Researcher: The target is the bacterial sulfur carrier protein ThiS.

Target sequence: MRITVNGESREVADGHSVASLLADLGVPAERVAVELNLKVVDRQTFPGTPLRDGDRVEVIGFIGGGEDTRHER

Starting binder sequence: SFLDQAKALLEESERFARVAKNKRIAGEVAMMALSFYENVERLVREGIPPDTEENVREFEALQRILEYEKAQQ

This is the structural model for those sequences.
């Protein structure tokens, strides 16, 4: 199927979810916000949110660095 | 200006972070808005028009994320 990620067309296998797309992009789910067709997707629902042909996905990253993070990088 | 809009989004996200029940999520939104504002400010400082299609799309996505998270409170 063909989708748009951040304004660029991309081919992905049928049966992909938001979670599997992020894995393909090499992006950790805890470091991004995702919108599917202009609607925010709750992070907990990424694995259960299927992608369909023609979907528009926005992936917005942030630097984790608040006082509660245990990661350095 | 687009820079003024980016700054306003950041200020609103910081106000939300002060009152939000879920401080971690509100902090993440504020960090995304800050990162975006700093990039726009850098482009303006360098004399590069900051309102590219990509940046307008990201600005609008950040607005939707902020409104979504405010509604979850």
């Amino acid at each position: 199927m063909r989708i748009t990620v951040n304004g660029e067309s991309r081919e992905v296998a049928d049966g992909h979810s938001v979670a599997s797309l992020l894995a393909d992009l090499g992006v950790p789910a805890e470091r991004v916000a995702v919108e599917l067709n202009l609607k925010v997707v709750d992070r907990q629902t990424f694995p259960g949110t299927p992608l369909r042909d023609g979907d528009r996905v926005e992936v917005i990253g942030f630097i984790g660095g608040g006082e509660d993070t245990r990661h350095e990088r | 200006s687009f820079l003024d809009q980016a700054k306003a989004l950041l200020e609103e996200s910081e106000r939300f972070a002060r009152v939000a029940k879920n401080k971690r999520i509100a902090g993440e939104v504020a960090m995304m808005a800050l990162s975006f504002y700093e990039n726009v400010e850098r482009l303006v400082r360098e004399g590069i028009p900051p309102d590219t299609e990509e940046n307008v799309r990201e600005f609008e996505a950040l607005q939707r994320i902020l409104e979504y998270e405010k509604a979850q409170q």

Modeller: All structures and binding outcomes here are computed predictions, with nothing measured in an experiment.

Researcher: What does E28Y, in the binder's second helix, do?

Modeller: The modelled interface deteriorates sharply. In the starting design, our reference, Glu28 forms a salt bridge with target Arg43 and rests against target Phe62. With tyrosine, the binder has no reliable placement. The swap removes a charge and adds a bulky ring, and either could be responsible.

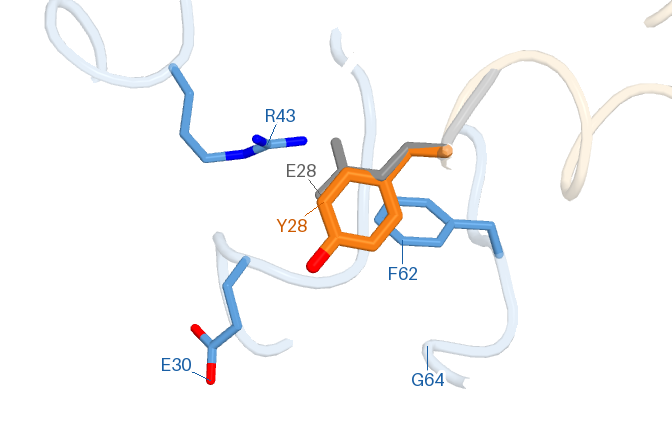
E28Y overlaid on the reference pose near target Arg43 and Phe62, with the old side chain gray, the new one orange and target residues blue. Only one of the repeated predictions is pictured each time, with dashes for its possible hydrogen bonds; the text follows the consensus of the predictions, so the two can differ.

Researcher: And R57Q, in the third helix?

Modeller: It is predicted to be very harmful. Binder Arg57 makes a salt bridge with target Glu58 and a hydrogen bond to the backbone of target Asn6, whereas the variant's position is uncertain. Glutamine can donate hydrogen bonds, but it is shorter and neutral, so reach and charge probably matter here.

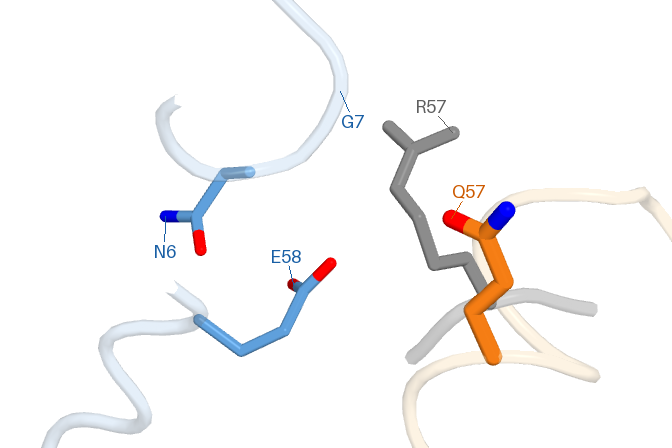
R57Q beside target Asn6, Gly7 and Glu58.

Researcher: What about M31W together with R64N?

Modeller: The pair is predicted to destabilize the complex severely. In the reference, binder Met31 in helix 2 touches target Ile63, while binder Arg64 in helix 3 lies against target Glu35 and Leu38, forming a salt bridge with the glutamate. No dependable arrangement emerges for the variant. Asparagine cannot supply that charge pairing, though the large tryptophan may also contribute.

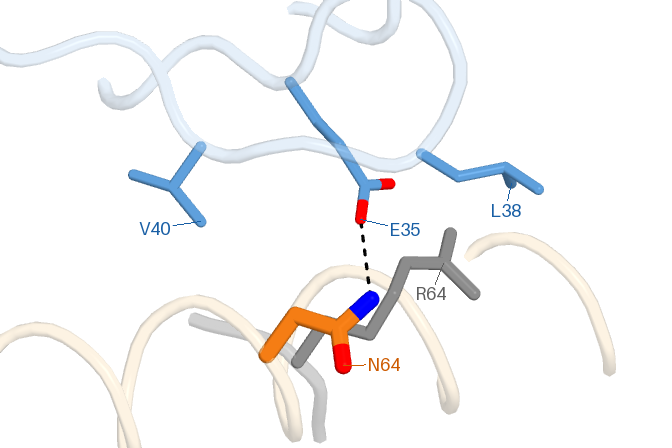
R64N with target Glu35, Leu38 and Val40.

Researcher: How do A61F and R64S fare?

Modeller: The modelled interface deteriorates greatly, leaving the docking unclear. Binder Ala61, in helix 3, sits against target Ile60 in the reference, where a phenyl ring may not fit. Serine at 64 also gives up the charge that pairs with target Glu35. The two effects cannot be separated.

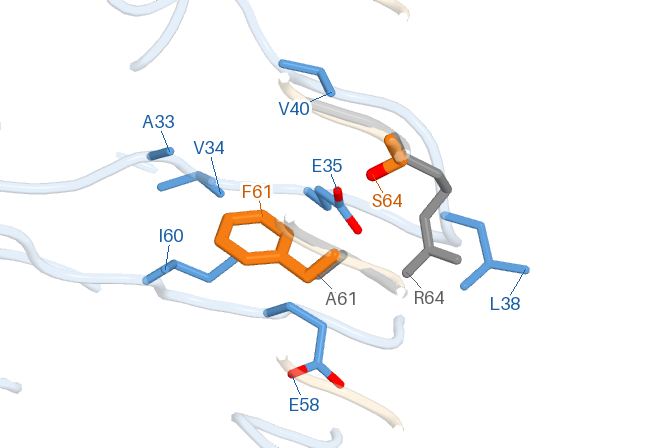
A61F and R64S overlaid on the reference pose near target Glu35, Leu38 and Ile60.

Researcher: What happens with Y68F?

Modeller: It is predicted to be harmful. Binder Tyr68, late in helix 3, leans on target Val40. Phenylalanine keeps the ring, yet the variant cannot be placed with confidence. That suggests a role for the hydroxyl, although the reference's nonpolar contact does not explain it.

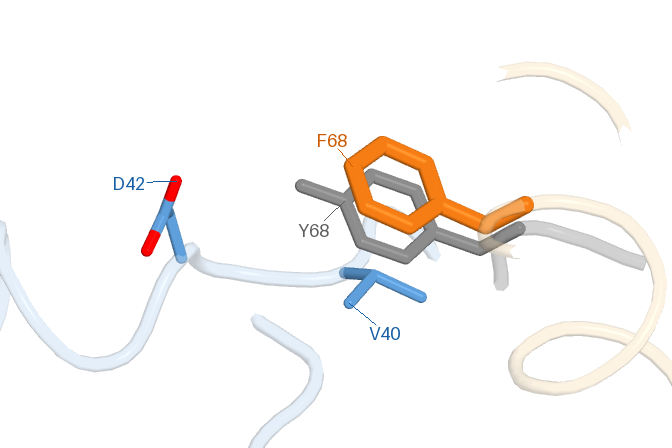
Y68F next to target Val40 and Asp42.

Researcher: And A61L combined with Y68M?

Modeller: A large destabilization is predicted. The swaps replace the binder's alanine against target Ile60 and its tyrosine against target Val40, and no trustworthy pose remains. Both new side chains are hydrophobic, so greasiness alone appears insufficient. Leucine may be too large, or methionine a poor substitute for the ring and hydroxyl.

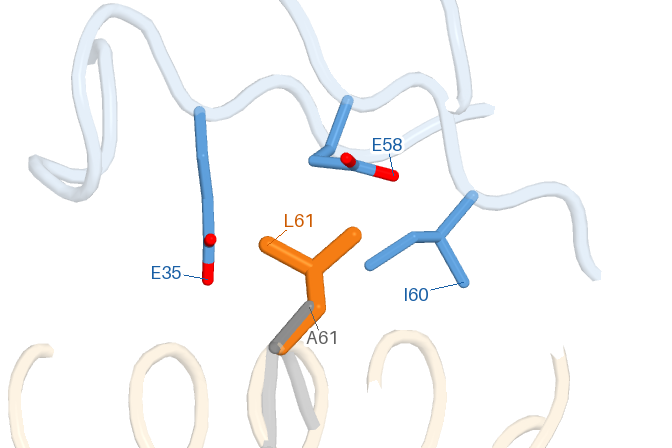
A61L overlaid on the reference pose among target Glu35, Glu58 and Ile60.

Researcher: What comes of M32Y with E54D?

Modeller: The modelled interface improves, and this variant becomes the reference. Binder Met32, in helix 2, contacts target Ala33, Ile60 and Phe62; tyrosine instead lies along target Ile60, Gly61 and Phe62. Binder position 54, in helix 3, has no persistent contact with either side chain.

The pose shifts too. Binder Val29 meets target Phe62, binder Ala61 moves from target Ile60 to Glu58, and binder Glu28 loses its salt bridge with target Arg43. A flat ring plausibly suits the exposed backbone at a glycine, but neither swap is tested alone.

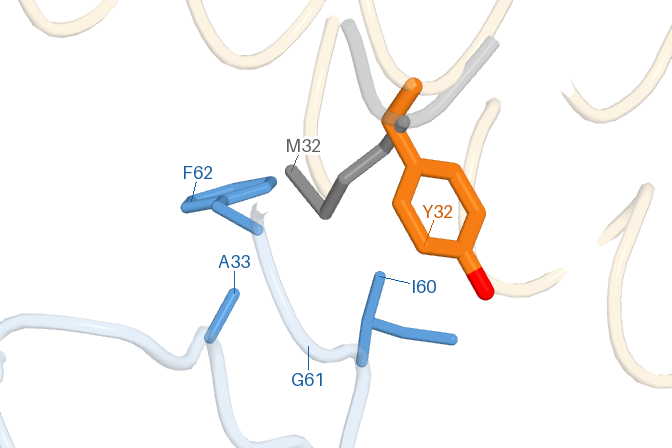
M32Y among target Ala33, Ile60, Gly61 and Phe62.

Researcher: On that background, what does R64Y do?

Modeller: It is predicted to be highly damaging, with no well-defined docking. Arginine offers a long nonpolar stem for target Leu38 and a positive tip for target Glu35. Tyrosine, like asparagine and serine before it, lacks that combination, and this time the position is changed alone.

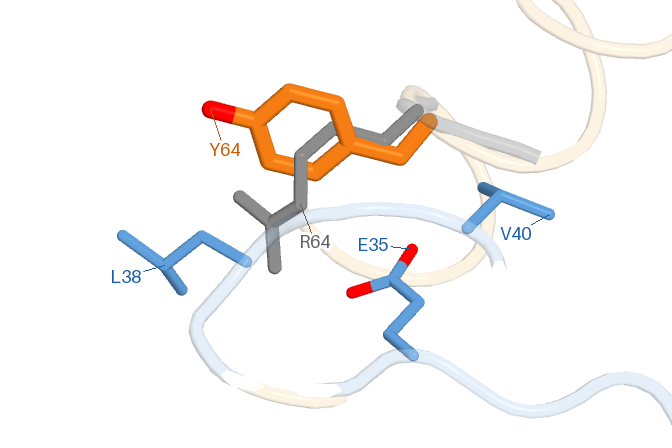
R64Y overlaid on the reference pose beside target Glu35, Leu38 and Val40.

Researcher: How about Y32R and E38D?

Modeller: Together they are predicted to destabilize the complex greatly. The binder loses the ring that covers target Ile60, Gly61 and Phe62, and its placement becomes unreliable. A charged arginine probably suits this largely nonpolar patch poorly. Binder Glu38, in helix 2, has no lasting target contact, but aspartate there could weaken the helix.

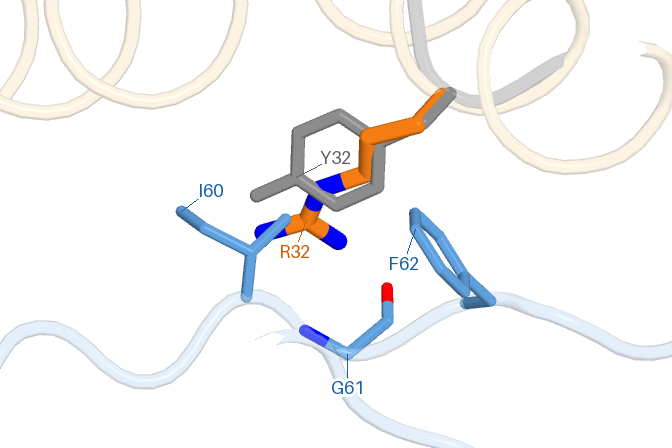
Y32R overlaid on the reference pose at target Ile60, Gly61 and Phe62.

Researcher: What about the neighbouring swaps E28F and V29Y?

Modeller: The modelled interface deteriorates badly. Both binder positions touch target Phe62 in the reference. In the shifted pose, Phe28 meets target Gly61 and Tyr29 meets target Ala33. Binder Tyr32 also loses target Phe62, while binder Ala61 returns from target Glu58 to Ile60. The added rings find contacts, but their bulk may push the helix into a poorer fit.

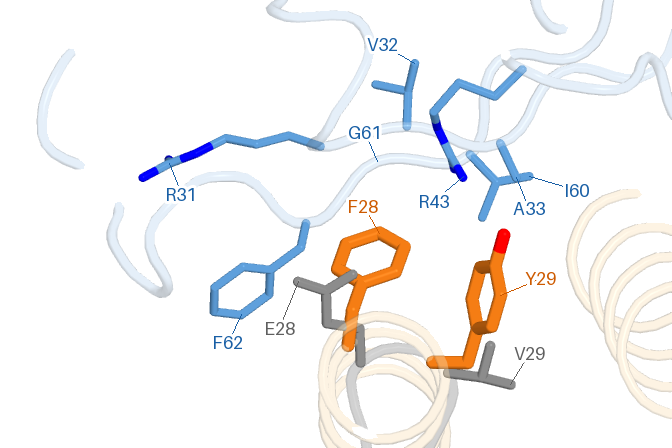
E28F and V29Y with target Ala33, Gly61 and Phe62.

Researcher: And Y32F?

Modeller: It is predicted to be harmless, with no clear gain, so the reference keeps tyrosine. Phenylalanine holds on to target Ile60 and Gly61 and exchanges target Phe62 for Val32. As the pose moves, binder Glu28 and Val29 leave target Phe62, and Glu28 regains its salt bridge with target Arg43. Binder Ala61 leaves target Glu58 and, with binder Leu62, meets target Ile60. On this background, the ring seems to matter more than its hydroxyl.

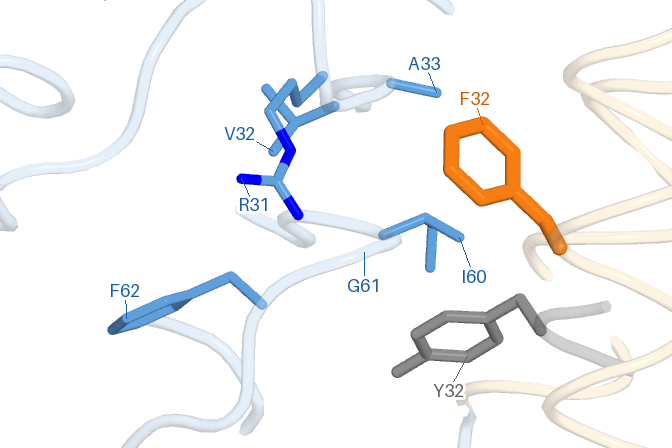
Y32F amid target Val32, Ile60, Gly61 and Phe62.

Researcher: What does M31E change?

Modeller: The modelled interface is about as good as before, and the reference stands. Binder Met31 only grazes target Gly64 and Gly65, and glutamate just brushes target Ile63. Such a peripheral position can probably leave a charge exposed to water.

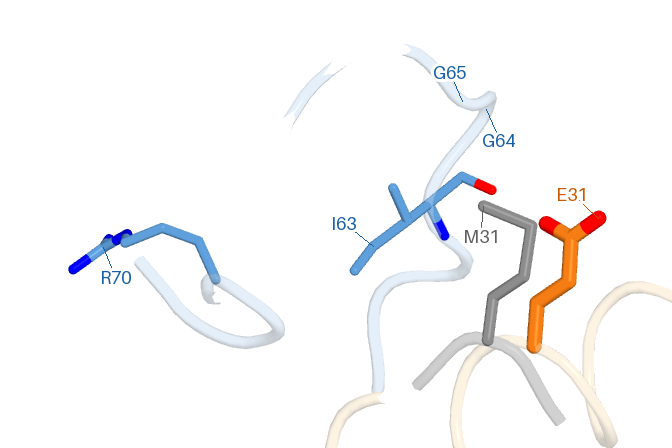
M31E near target Ile63, Gly64 and Gly65.

Researcher: How does R57L fare?

Modeller: Severe destabilization is predicted, and the variant has no convincing placement. Binder Arg57 lies against target Glu58, pairs with its charge and hydrogen bonds to the backbone of target Asn6. Leucine could offer only nonpolar contact. Taken with glutamine, this points to a need for a long, positive hydrogen bond donor.

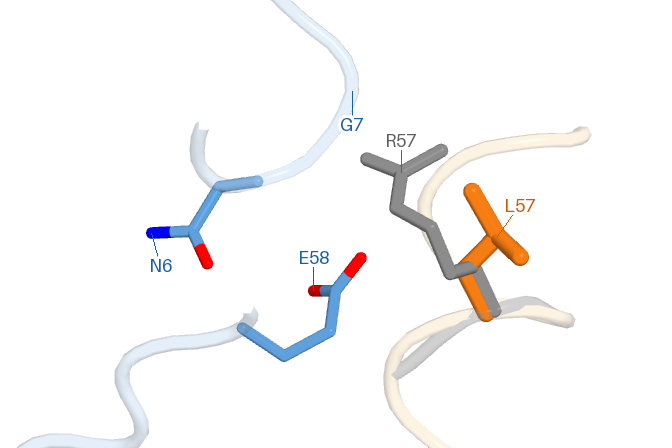
R57L overlaid on the reference pose by target Asn6, Gly7 and Glu58.

Researcher: What about S35D with Y68H?

Modeller: The pair is predicted to be harmful. Binder Ser35, in helix 2, has a glancing contact with target Arg70, while aspartate finds no steady partner. Histidine at 68 still touches target Val40, but the pose shifts, and binder Glu28, Val29 and Tyr32 all lose target Phe62. That rearrangement may be the cost, and either swap could cause it.

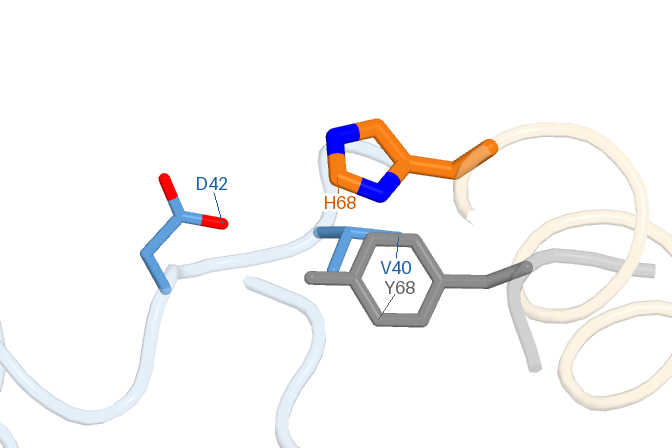
Y68H beside target Val40 and Asp42.

Researcher: And E28L?

Modeller: It is predicted to stabilize the complex and is carried into the reference. Binder Glu28 rests on target Phe62, whereas leucine only skims target Glu30 and Arg43, so the benefit looks indirect. In the shifted pose, binder Tyr32 gains a hydrogen bond to the backbone of target Arg31 and contact with target Val32. Binder Ala61 trades target Glu58 for Ile60, and binder Val29 and Tyr32 release target Phe62, evidently a dispensable contact. Leucine favors helices and may allow a fit that the larger aromatic rings do not.

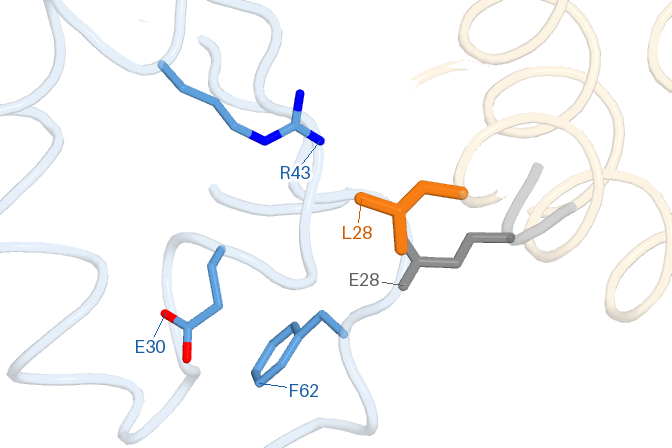
E28L with target Glu30, Arg43 and Phe62.

Researcher: What do I25E and F59L do?

Modeller: They are predicted to be helpful, and both join the reference. Binder Ile25, in helix 2, hardly reaches target Arg43, but glutamate forms a salt bridge with it. Binder position 59, in helix 3, has no sustained target contact before or after. The new charge pair is the likelier explanation, though an effect of Leu59 on the binder's fold cannot be excluded.

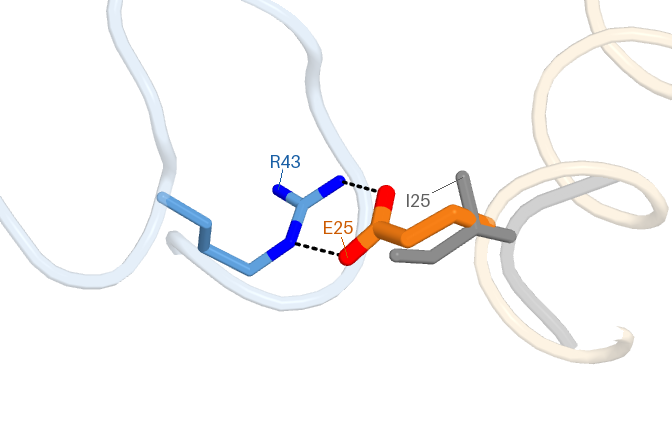
I25E next to target Arg43.

Researcher: How about G27S with L28E?

Modeller: The modelled interface deteriorates steeply. Binder position 27, in helix 2, makes no consistent target contact either way. Restored Glu28 replaces leucine's faint contacts with a salt bridge to target Arg43. Binder Ile65 gains contact with target Glu35, while binder Tyr32 stops nestling against target Arg31. These changes do not readily explain so large a loss. Binder Glu25 and Glu28 might repel each other, or serine might crowd the fold.

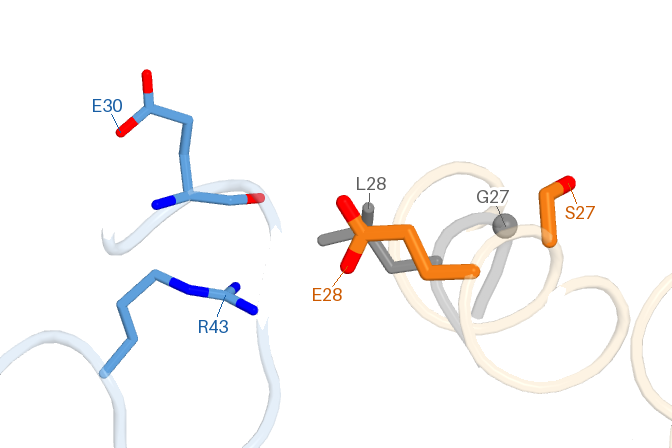
L28E and G27S near target Glu30 and Arg43.

Researcher: What happens with E58Q and Y68L, both in the binder's third helix?

Modeller: They are predicted to be very harmful. Binder Glu58 lightly touches target Ile60, and glutamine stays similarly marginal near target Glu58, Val59 and Ile60. In the reference, binder Tyr68 both contacts target Val40 and hydrogen bonds to target Asp42. Leucine keeps only the Val40 contact, and binder Arg64 also loses target Leu38. A need for tyrosine's hydroxyl-bearing ring fits every variant at position 68, though this pair does not isolate it.

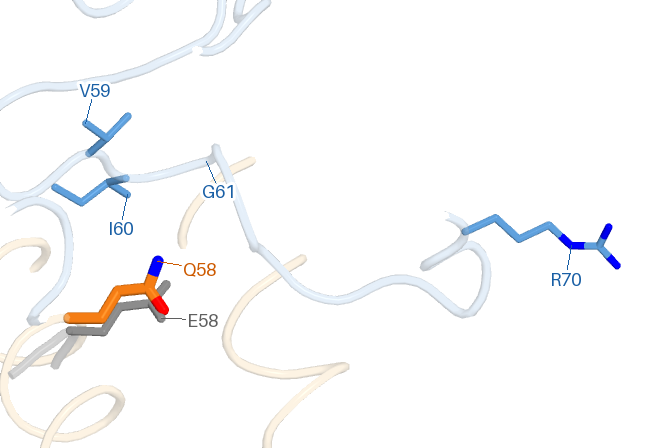
E58Q beside target Val59, Ile60, Gly61 and Arg70.

Researcher: Which design ranks highest overall?

Modeller: The one carrying I25E, E28L, M32Y, E54D and F59L. Its modelled interface is greatly improved over the start, and its pose is predicted with confidence.

Its sequence is: SFLDQAKALLEESERFARVAKNKREAGLVAMYALSFYENVERLVREGIPPDTEDNVRELEALQRILEYEKAQQ

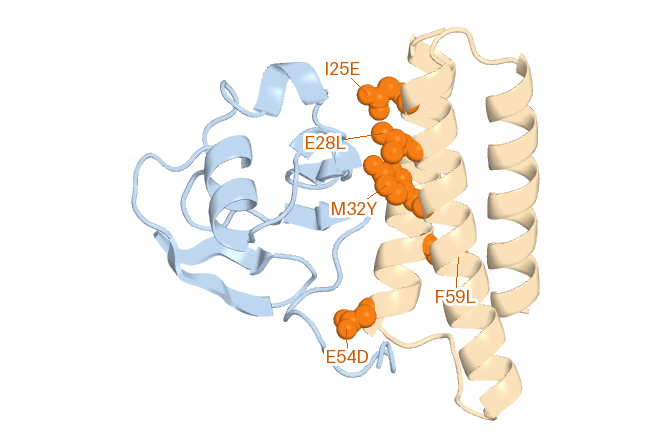
The whole final complex, with the target pale blue, the binder pale orange and side chains that differ from the start as orange spheres.

Researcher: What does this target want from a binder?

Modeller: The predictions favor a nonpolar centre surrounded by well-placed polar groups. At binder position 32 they favor an aromatic ring. In the final design, Tyr32 contacts target Arg31, Val32, Ala33, Ile60 and Gly61, and hydrogen bonds to the backbone of Arg31 and Ala33. A small Ala61 and the hydrophobic Leu62 and Ile65 on the binder gather around target Ile60, with Ile65 also reaching target Ala33.

Around that centre, they favor binder Arg57 for target Glu58 and Asn6, binder Arg64 for target Glu35 and Leu38, and binder Tyr68 for target Val40 and Asp42. The best design pairs target Arg43 with binder Glu25 and keeps leucine at 28, while binder position 31 tolerates methionine or glutamate.

The predictions argue against replacing either of those arginines or Tyr68, and against aromatic rings at binder position 28. Bulk at 29 or 61, a positive charge at 32, and glutamates at both 25 and 28 also look unfavorable, though that evidence comes only from paired swaps.